Designing a minibinder against a PapB/FocB family regulator

Our target was a PapB/FocB family protein from Enterobacteriaceae, a transcriptional regulator of fimbrial expression. This was its sequence: MSSLLNGGKMFLHLRPGEVSDEMFYSLIDLSSIRSEKVVNALRDHFVESKRRVDVCSKYNVNPGYLSIKIKELQGINSKAINYYQHYNQKMGVTKIS

The site was mostly helical, mixing aromatic and aliphatic side chains with polar and acidic ones. We began with this 93-residue minibinder: MSEEERRKKMRLKMALHNLTPTIDNPNATDEDLERVLESMQRIARELGVEEKPLIQRIVRMFLKARSKEQKVLALIYLYVALYFAIEEKYPDN

The predicted pose of the binder on its target:
Amino acid sequence: MSSLLNGGKMFLHLRPGEVSDEMFYSLIDLSSIRSEKVVNALRDHFVESKRRVDVCSKYNVNPGYLSIKIKELQGINSKAINYYQHYNQKMGVTKIS
Amino acid sequence: MSEEERRKKMRLKMALHNLTPTIDNPNATDEDLERVLESMQRIARELGVEEKPLIQRIVRMFLKARSKEQKVLALIYLYVALYFAIEEKYPDN
């Protein structure tokens, strides 16, 4: 964790084309995003490496709105890492009583 | 919550915690990470959440991952999901 997350920073950022379907839908499940057209646009972007302008045109999604939802999924990934680190710290000092 | 439930909660949280040195180890092998996944799947079964769609998706994310980094990320997602499942099953009030 510390060397992977502190030194690399590689996985704090979701890269288009490096997000599998299973990873993508896990992030959607953890989000409040439910609109079919928005989910499809985000999938094309993260899983299929389609450009934001192209997915916005294809699915009639406002580019500003899509940018907000991209940031939301990025934030869920970052929050999962933060929760992981936080709960490790709590368990490291846990004592019975 | 009963004293028995408190002990079970703590045992499950410690079982998760004991997996983190392997998750955090940059030299962990794919086999090491697979053993962590198996341990997390046993925890999920004990919590009754193994069949939940989110848990199943994260397990598939691990199995289909093409890099060790993606496997580690799947384990981090699974860790967090199981931590919250423990808290939900054994709430502190």

Its first, third and fourth helices faced the site. All structures and binding effects were model predictions, and experiments might show otherwise. Each candidate was built on the running best. I'll label target residues as such; the rest are the binder's.

The first candidate changed Asp24 to Tyr and Lys64 to Arg. According to the prediction, it bound far worse than the start. Asp24 had hydrogen-bonded to target Tyr84, and Lys64 had formed a salt bridge with target Glu22. The variant could not be placed reliably, leaving the cause unclear.

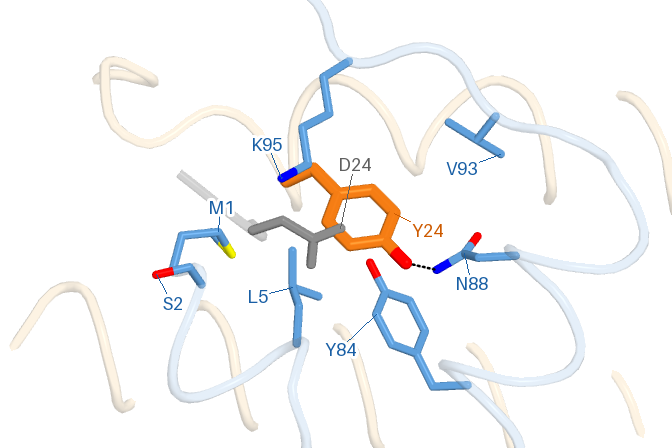
Asp24 to Tyr near target Tyr84 and Asn88, with the old side chain gray, the new one orange and target residues blue. The close-ups each come from a single predicted structure, whose polar contacts are dashed; a bond that most other predictions lack is treated as absent in the text.

Next came Met10 to Gln and His17 to Phe. Predicted binding was essentially unaffected. Position 10 made no lasting contact either way, while Phe17 kept histidine's contact with target Asn88 but not target Met91. The starting design stayed.

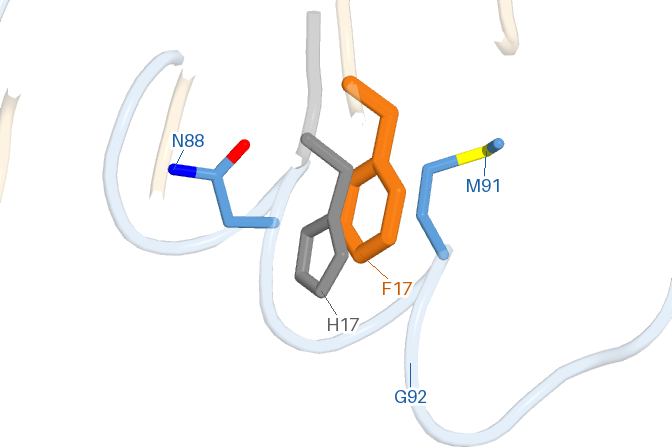
His17 to Phe near target Asn88 and Met91.

For Met61 to Trp with Leu73 to Gln, predicted affinity improved, giving a new running best. Tryptophan kept methionine's contacts with target Glu22 and Met23 and reached target Ser26. Gln73 stayed against target Met23 and exchanged target Ile81 for target Phe11. The broad ring may have covered the surface better, though either edit could have been responsible.

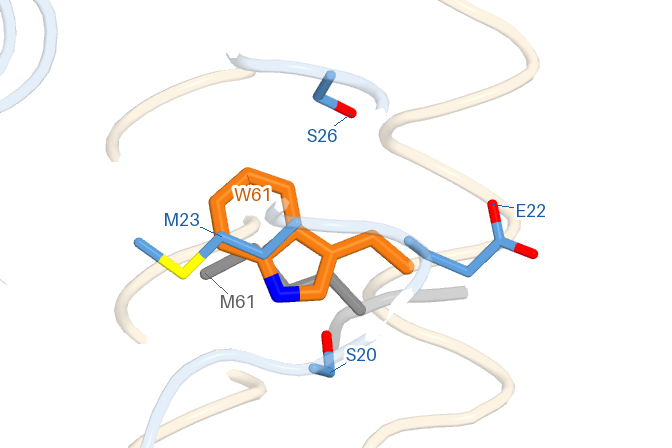
Met61 to Trp near target Glu22, Met23 and Ser26.

Met14 to Leu with Arg57 to Thr gave a large predicted loss in affinity. Position 14 only grazed target Met91 in both forms. Thr57 still touched target Ser26 but lacked arginine's packing against target Tyr25 and salt bridge to target Asp29, probably because it was short and uncharged. Arg60 also lost its bridge to target Glu22.

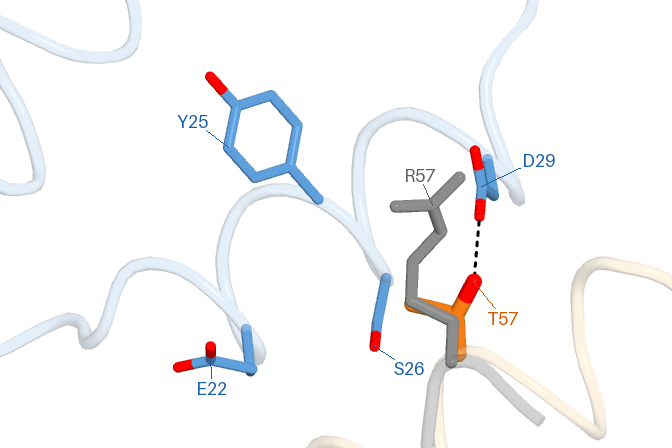
Arg57 to Thr near target Tyr25, Ser26 and Asp29.

My read of the prediction for binder Tyr83 to Gln was a gain in affinity, and the edit was kept. Tyrosine had simply rested against target Tyr87. Glutamine added a hydrogen bond to it and touched target Tyr83, suggesting that a flexible polar side chain suited this spot.

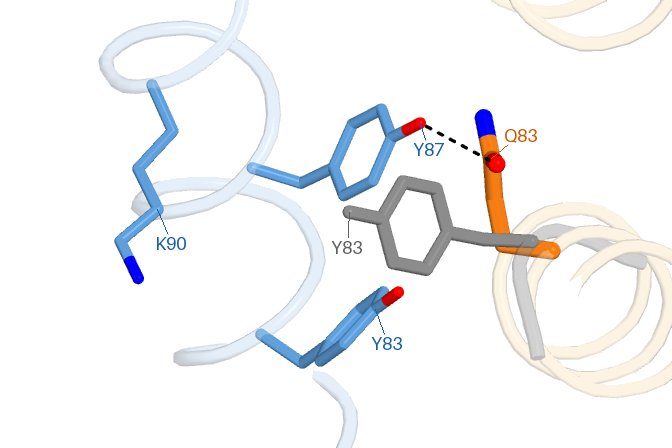
Binder Tyr83 to Gln near target Tyr83 and Tyr87.

With Lys13 to Pro and Thr20 to Ser, the design was predicted to bind worse than the running best. Position 13 still hydrogen-bonded to target Tyr87, now through its backbone, and Ser20 added a bond to target Asn88. Those contacts did not explain the loss, though proline may have strained the first helix.

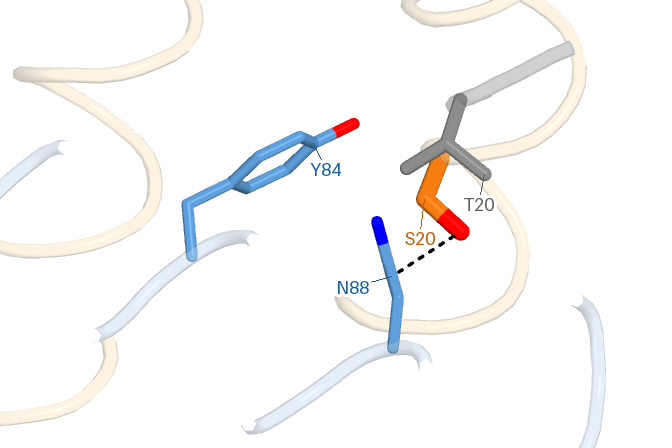
Thr20 to Ser near target Tyr84 and Asn88.

Lys13 to Pro was then paired with Glu69 to Ala. Modelled binding was diminished. Pro13 lacked lysine's hydrogen bond to target Tyr87, and Ala69 only brushed target Phe11, where glutamate had packed. Proline was a shared suspect, but was never tested alone.

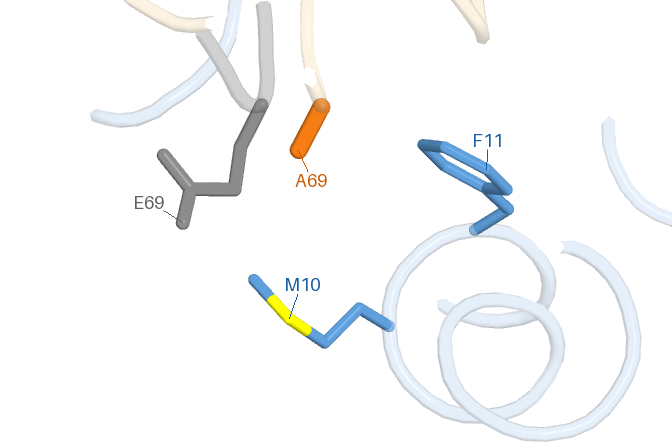
Glu69 to Ala near target Met10 and Phe11.

For Trp61 to Tyr with Gln73 to Asn, computed affinity was severely compromised. Tyr61 retained contact with target Glu22 and Met23, while Asn73 kept target Phe11 but lost target Met23. Both side chains were smaller and perhaps filled the interface less well.

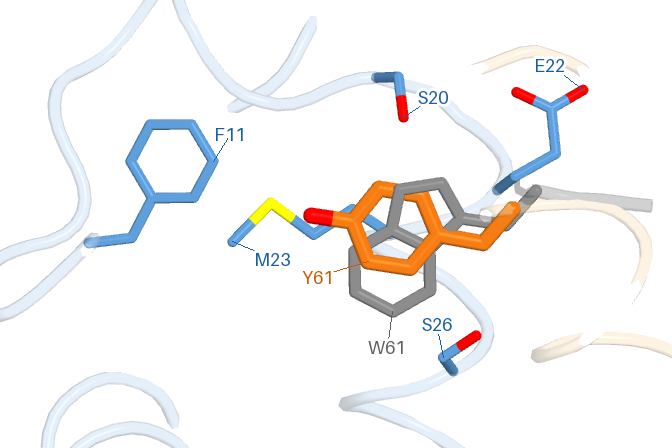
Trp61 to Tyr near target Glu22 and Met23.

Arg57 to His with Gln83 to Lys brought a predicted gain and became the running best. Histidine stayed against target Tyr25 and Ser26, replacing the salt bridge to target Asp29 with a hydrogen bond. Lys83 kept target Tyr83 but released target Tyr87. The binder shifted, adding hydrogen bonds from Leu54's backbone to target Asp29 and from Gln73 to target Asn77. That new seating may explain the gain.

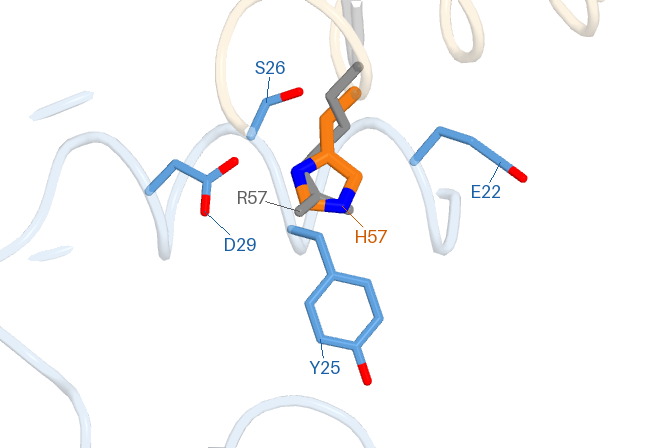
Arg57 to His near target Tyr25, Ser26 and Asp29.

I read the prediction for Asp24 to Glu with Tyr79 to Arg as a large loss. Both original residues had lain against target Tyr84, with Asp24 also hydrogen-bonding to it. No dependable binding arrangement emerged, perhaps because both sets of contacts with that ring were disturbed together.

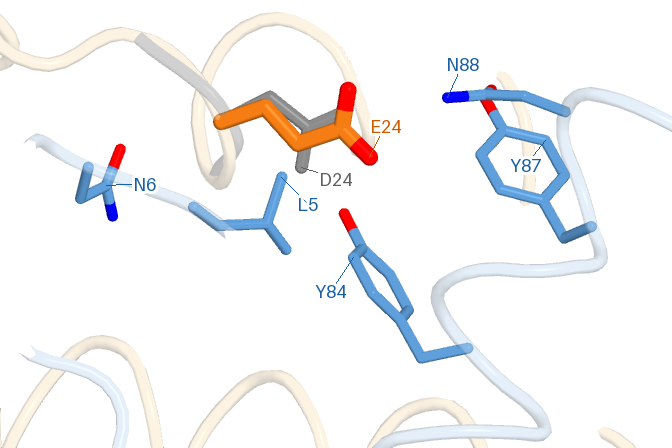
Asp24 to Glu, laid onto the earlier design's pose, near target Tyr84 and Asn88.

The candidate changing Glu69 to Ala and Ala81 to Leu was predicted to bind far worse. Position 69 moved from target Lys9 to target Phe11, and Leu81 skimmed target Leu30, where alanine had made no stable contact. The added bulk may have displaced the binder, which shifted and lost Leu54's backbone bond to target Asp29.

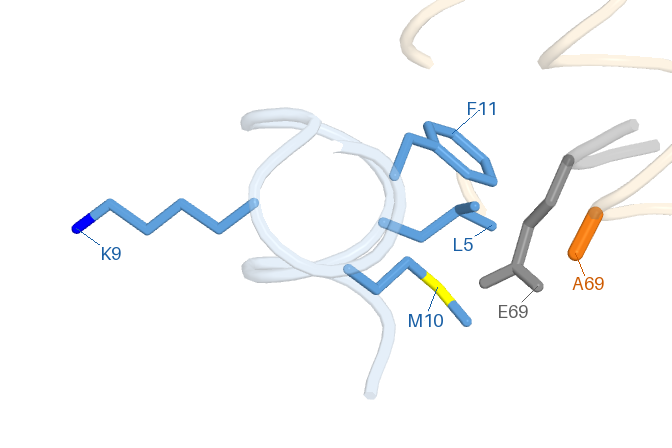
Glu69 to Ala near target Lys9 and Phe11.

Then came Asp24 to Glu and Ile76 to Val. Predicted binding weakened. Glu24 preserved the hydrogen bond to target Tyr84 but lost touch with target Leu5, while Val76 kept target Tyr84 and lost target Ile81. This pair alone could not show which change mattered.

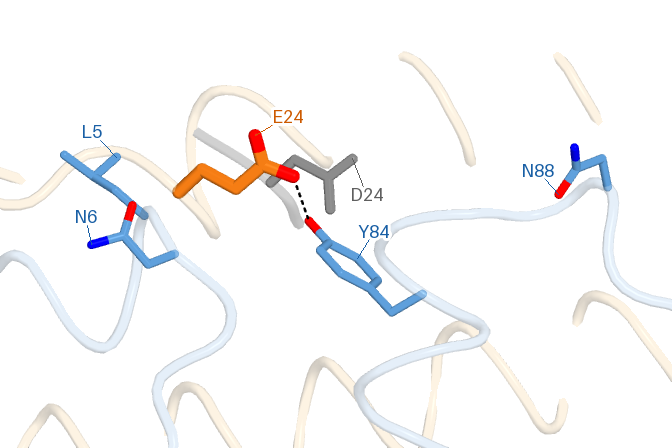
Asp24 to Glu near target Leu5 and Tyr84.

For His57 to Gln with Lys64 to Trp, expected affinity fell sharply. Gln57 hydrogen-bonded to the backbone of target Glu22 instead of to target Asp29, which Leu54 also released. Neutral tryptophan could not replace lysine's salt bridge to target Glu22. Losing these holds on the acidic patch probably hurt.

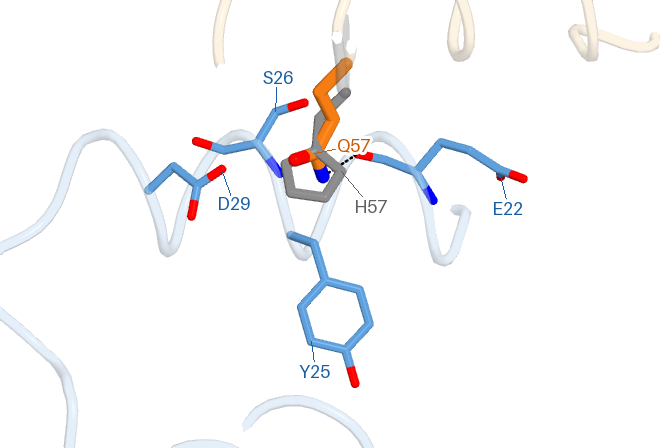
His57 to Gln near target Glu22, Tyr25 and Asp29.

Lys13 to Glu with Ile76 to Ala produced a predicted gain, and both were carried forward. Position 13 had no persistent contact before or after. Ala76 kept target Tyr84 and gave up target Ile81, while new hydrogen bonds joined Asp24 to target Asn88 and Gln73 to the backbone of target Phe11. A small side chain may have let its neighbours settle. Target Ile81 thus looked dispensable, casting suspicion on Glu24 in the earlier valine candidate.

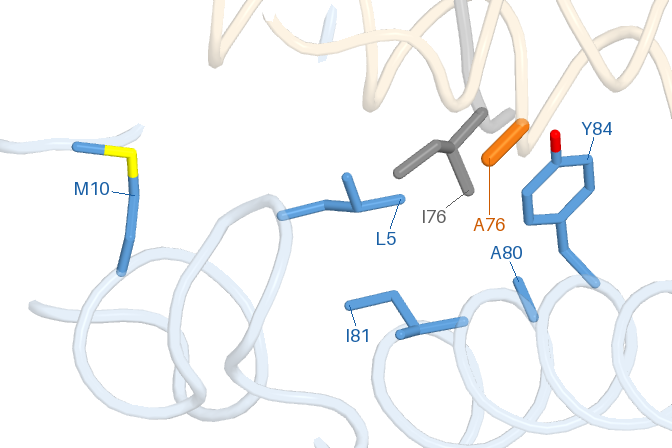
Ile76 to Ala near target Ile81 and Tyr84.

My read on Asp24 to Glu with Tyr77 to Phe was a large loss in predicted affinity. Glu24 kept aspartate's partners. Phe77 preserved the packing against target Leu27, Leu30 and Ala80 but, lacking a hydroxyl, lost the hydrogen bond to target Asn77. That bond plausibly mattered, although the longer Glu24 may have contributed.

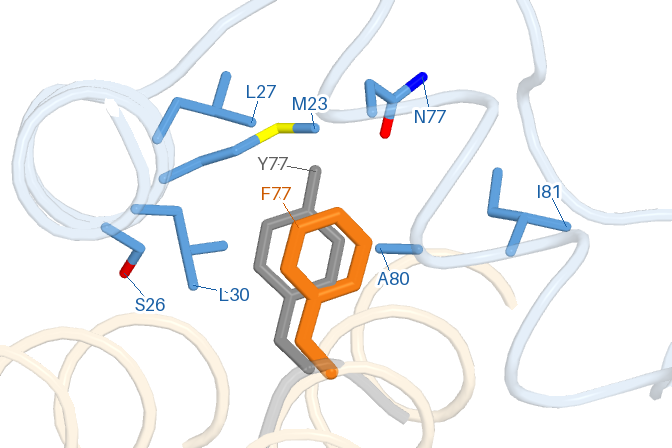
Tyr77 to Phe near target Leu27, Leu30, Asn77 and Ala80.

With His17 to Leu and Trp61 to Phe, the model predicted worse binding than the running best. Leu17 scarcely reached target Met91, against which histidine had rested. Phe61 touched target Glu22 and Met23 as tryptophan had, but with a smaller ring. Thinner packing at either position could have been the cause.

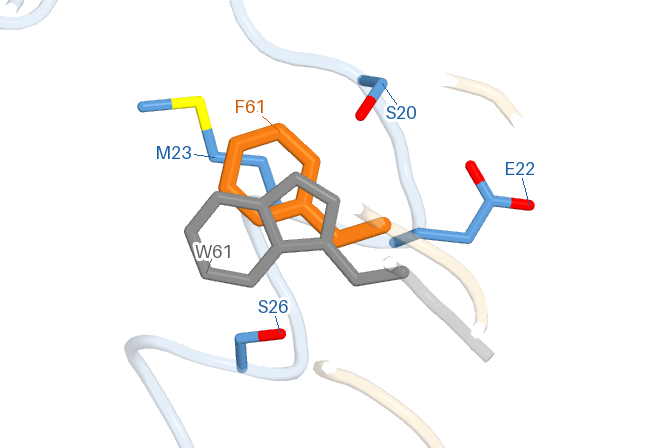
Trp61 to Phe near target Glu22 and Met23.

Asp24 to Leu was examined with Glu69 to Val. Computed binding was greatly diminished. Val69 sat more fully against target Phe11 than glutamate had. Leu24 still touched target Tyr84 but could not hydrogen-bond to it or to target Asn88, which likely outweighed the added packing.

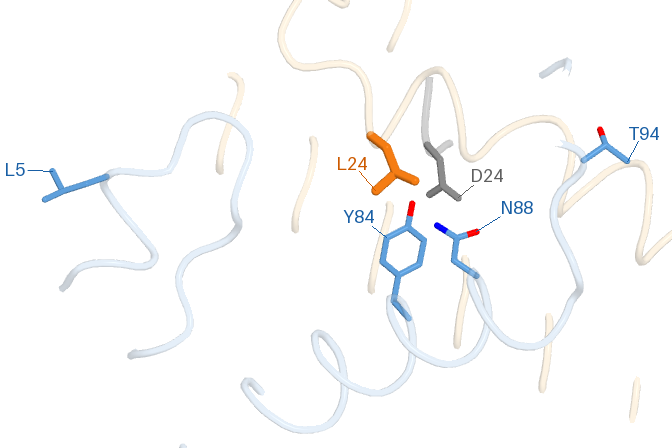
Asp24 to Leu near target Tyr84 and Asn88.

The overall best therefore carried Glu13, His57, Trp61, Gln73, Ala76 and Lys83. It was predicted to bind far better than the start, with a confidently modelled interface. This was its sequence: MSEEERRKKMRLEMALHNLTPTIDNPNATDEDLERVLESMQRIARELGVEEKPLIQHIVRWFLKARSKEQKVQALAYLYVALKFAIEEKYPDN

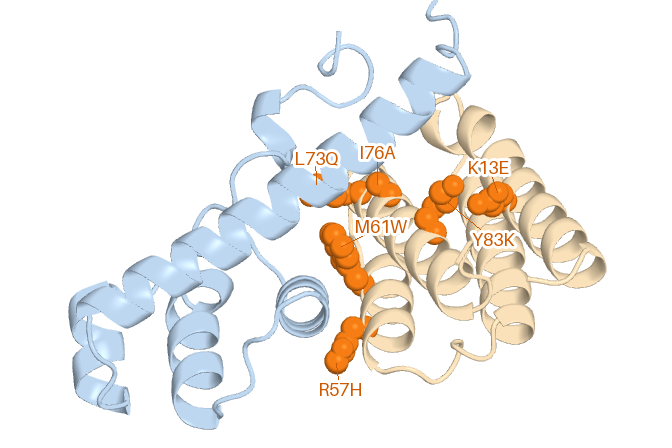
The whole complex, with the target pale blue, the binder pale orange and side chains that differ from the start as orange spheres.

So what did this target want? Most edits came in pairs, so these lessons are largely inferences. On the binder's first helix, the predictions favored a short hydrogen-bond acceptor, Asp24, facing target Tyr84 and Asn88, with Thr20 and Ile23 against that tyrosine. On the third, they favored Leu54 and hydrogen-bonding His57 at target Asp29, a large Trp61 ring over target Glu22 and Met23, and a positive Lys64 beside target Glu22.

On the fourth helix, they favored polar Gln73 between target Phe11 and Asn77, and Tyr77 with its ring on the hydrophobic patch and its hydroxyl toward target Asn77. Small Ala76 and aromatic Tyr79 met target Tyr84, while Val80 and a flexible polar residue at position 83 met target Tyr83. The predictions argued against proline in the first helix, replacing Asp24, smaller rings at 61, extra bulk at 81, and giving up the polar bonds to the target's acidic patch.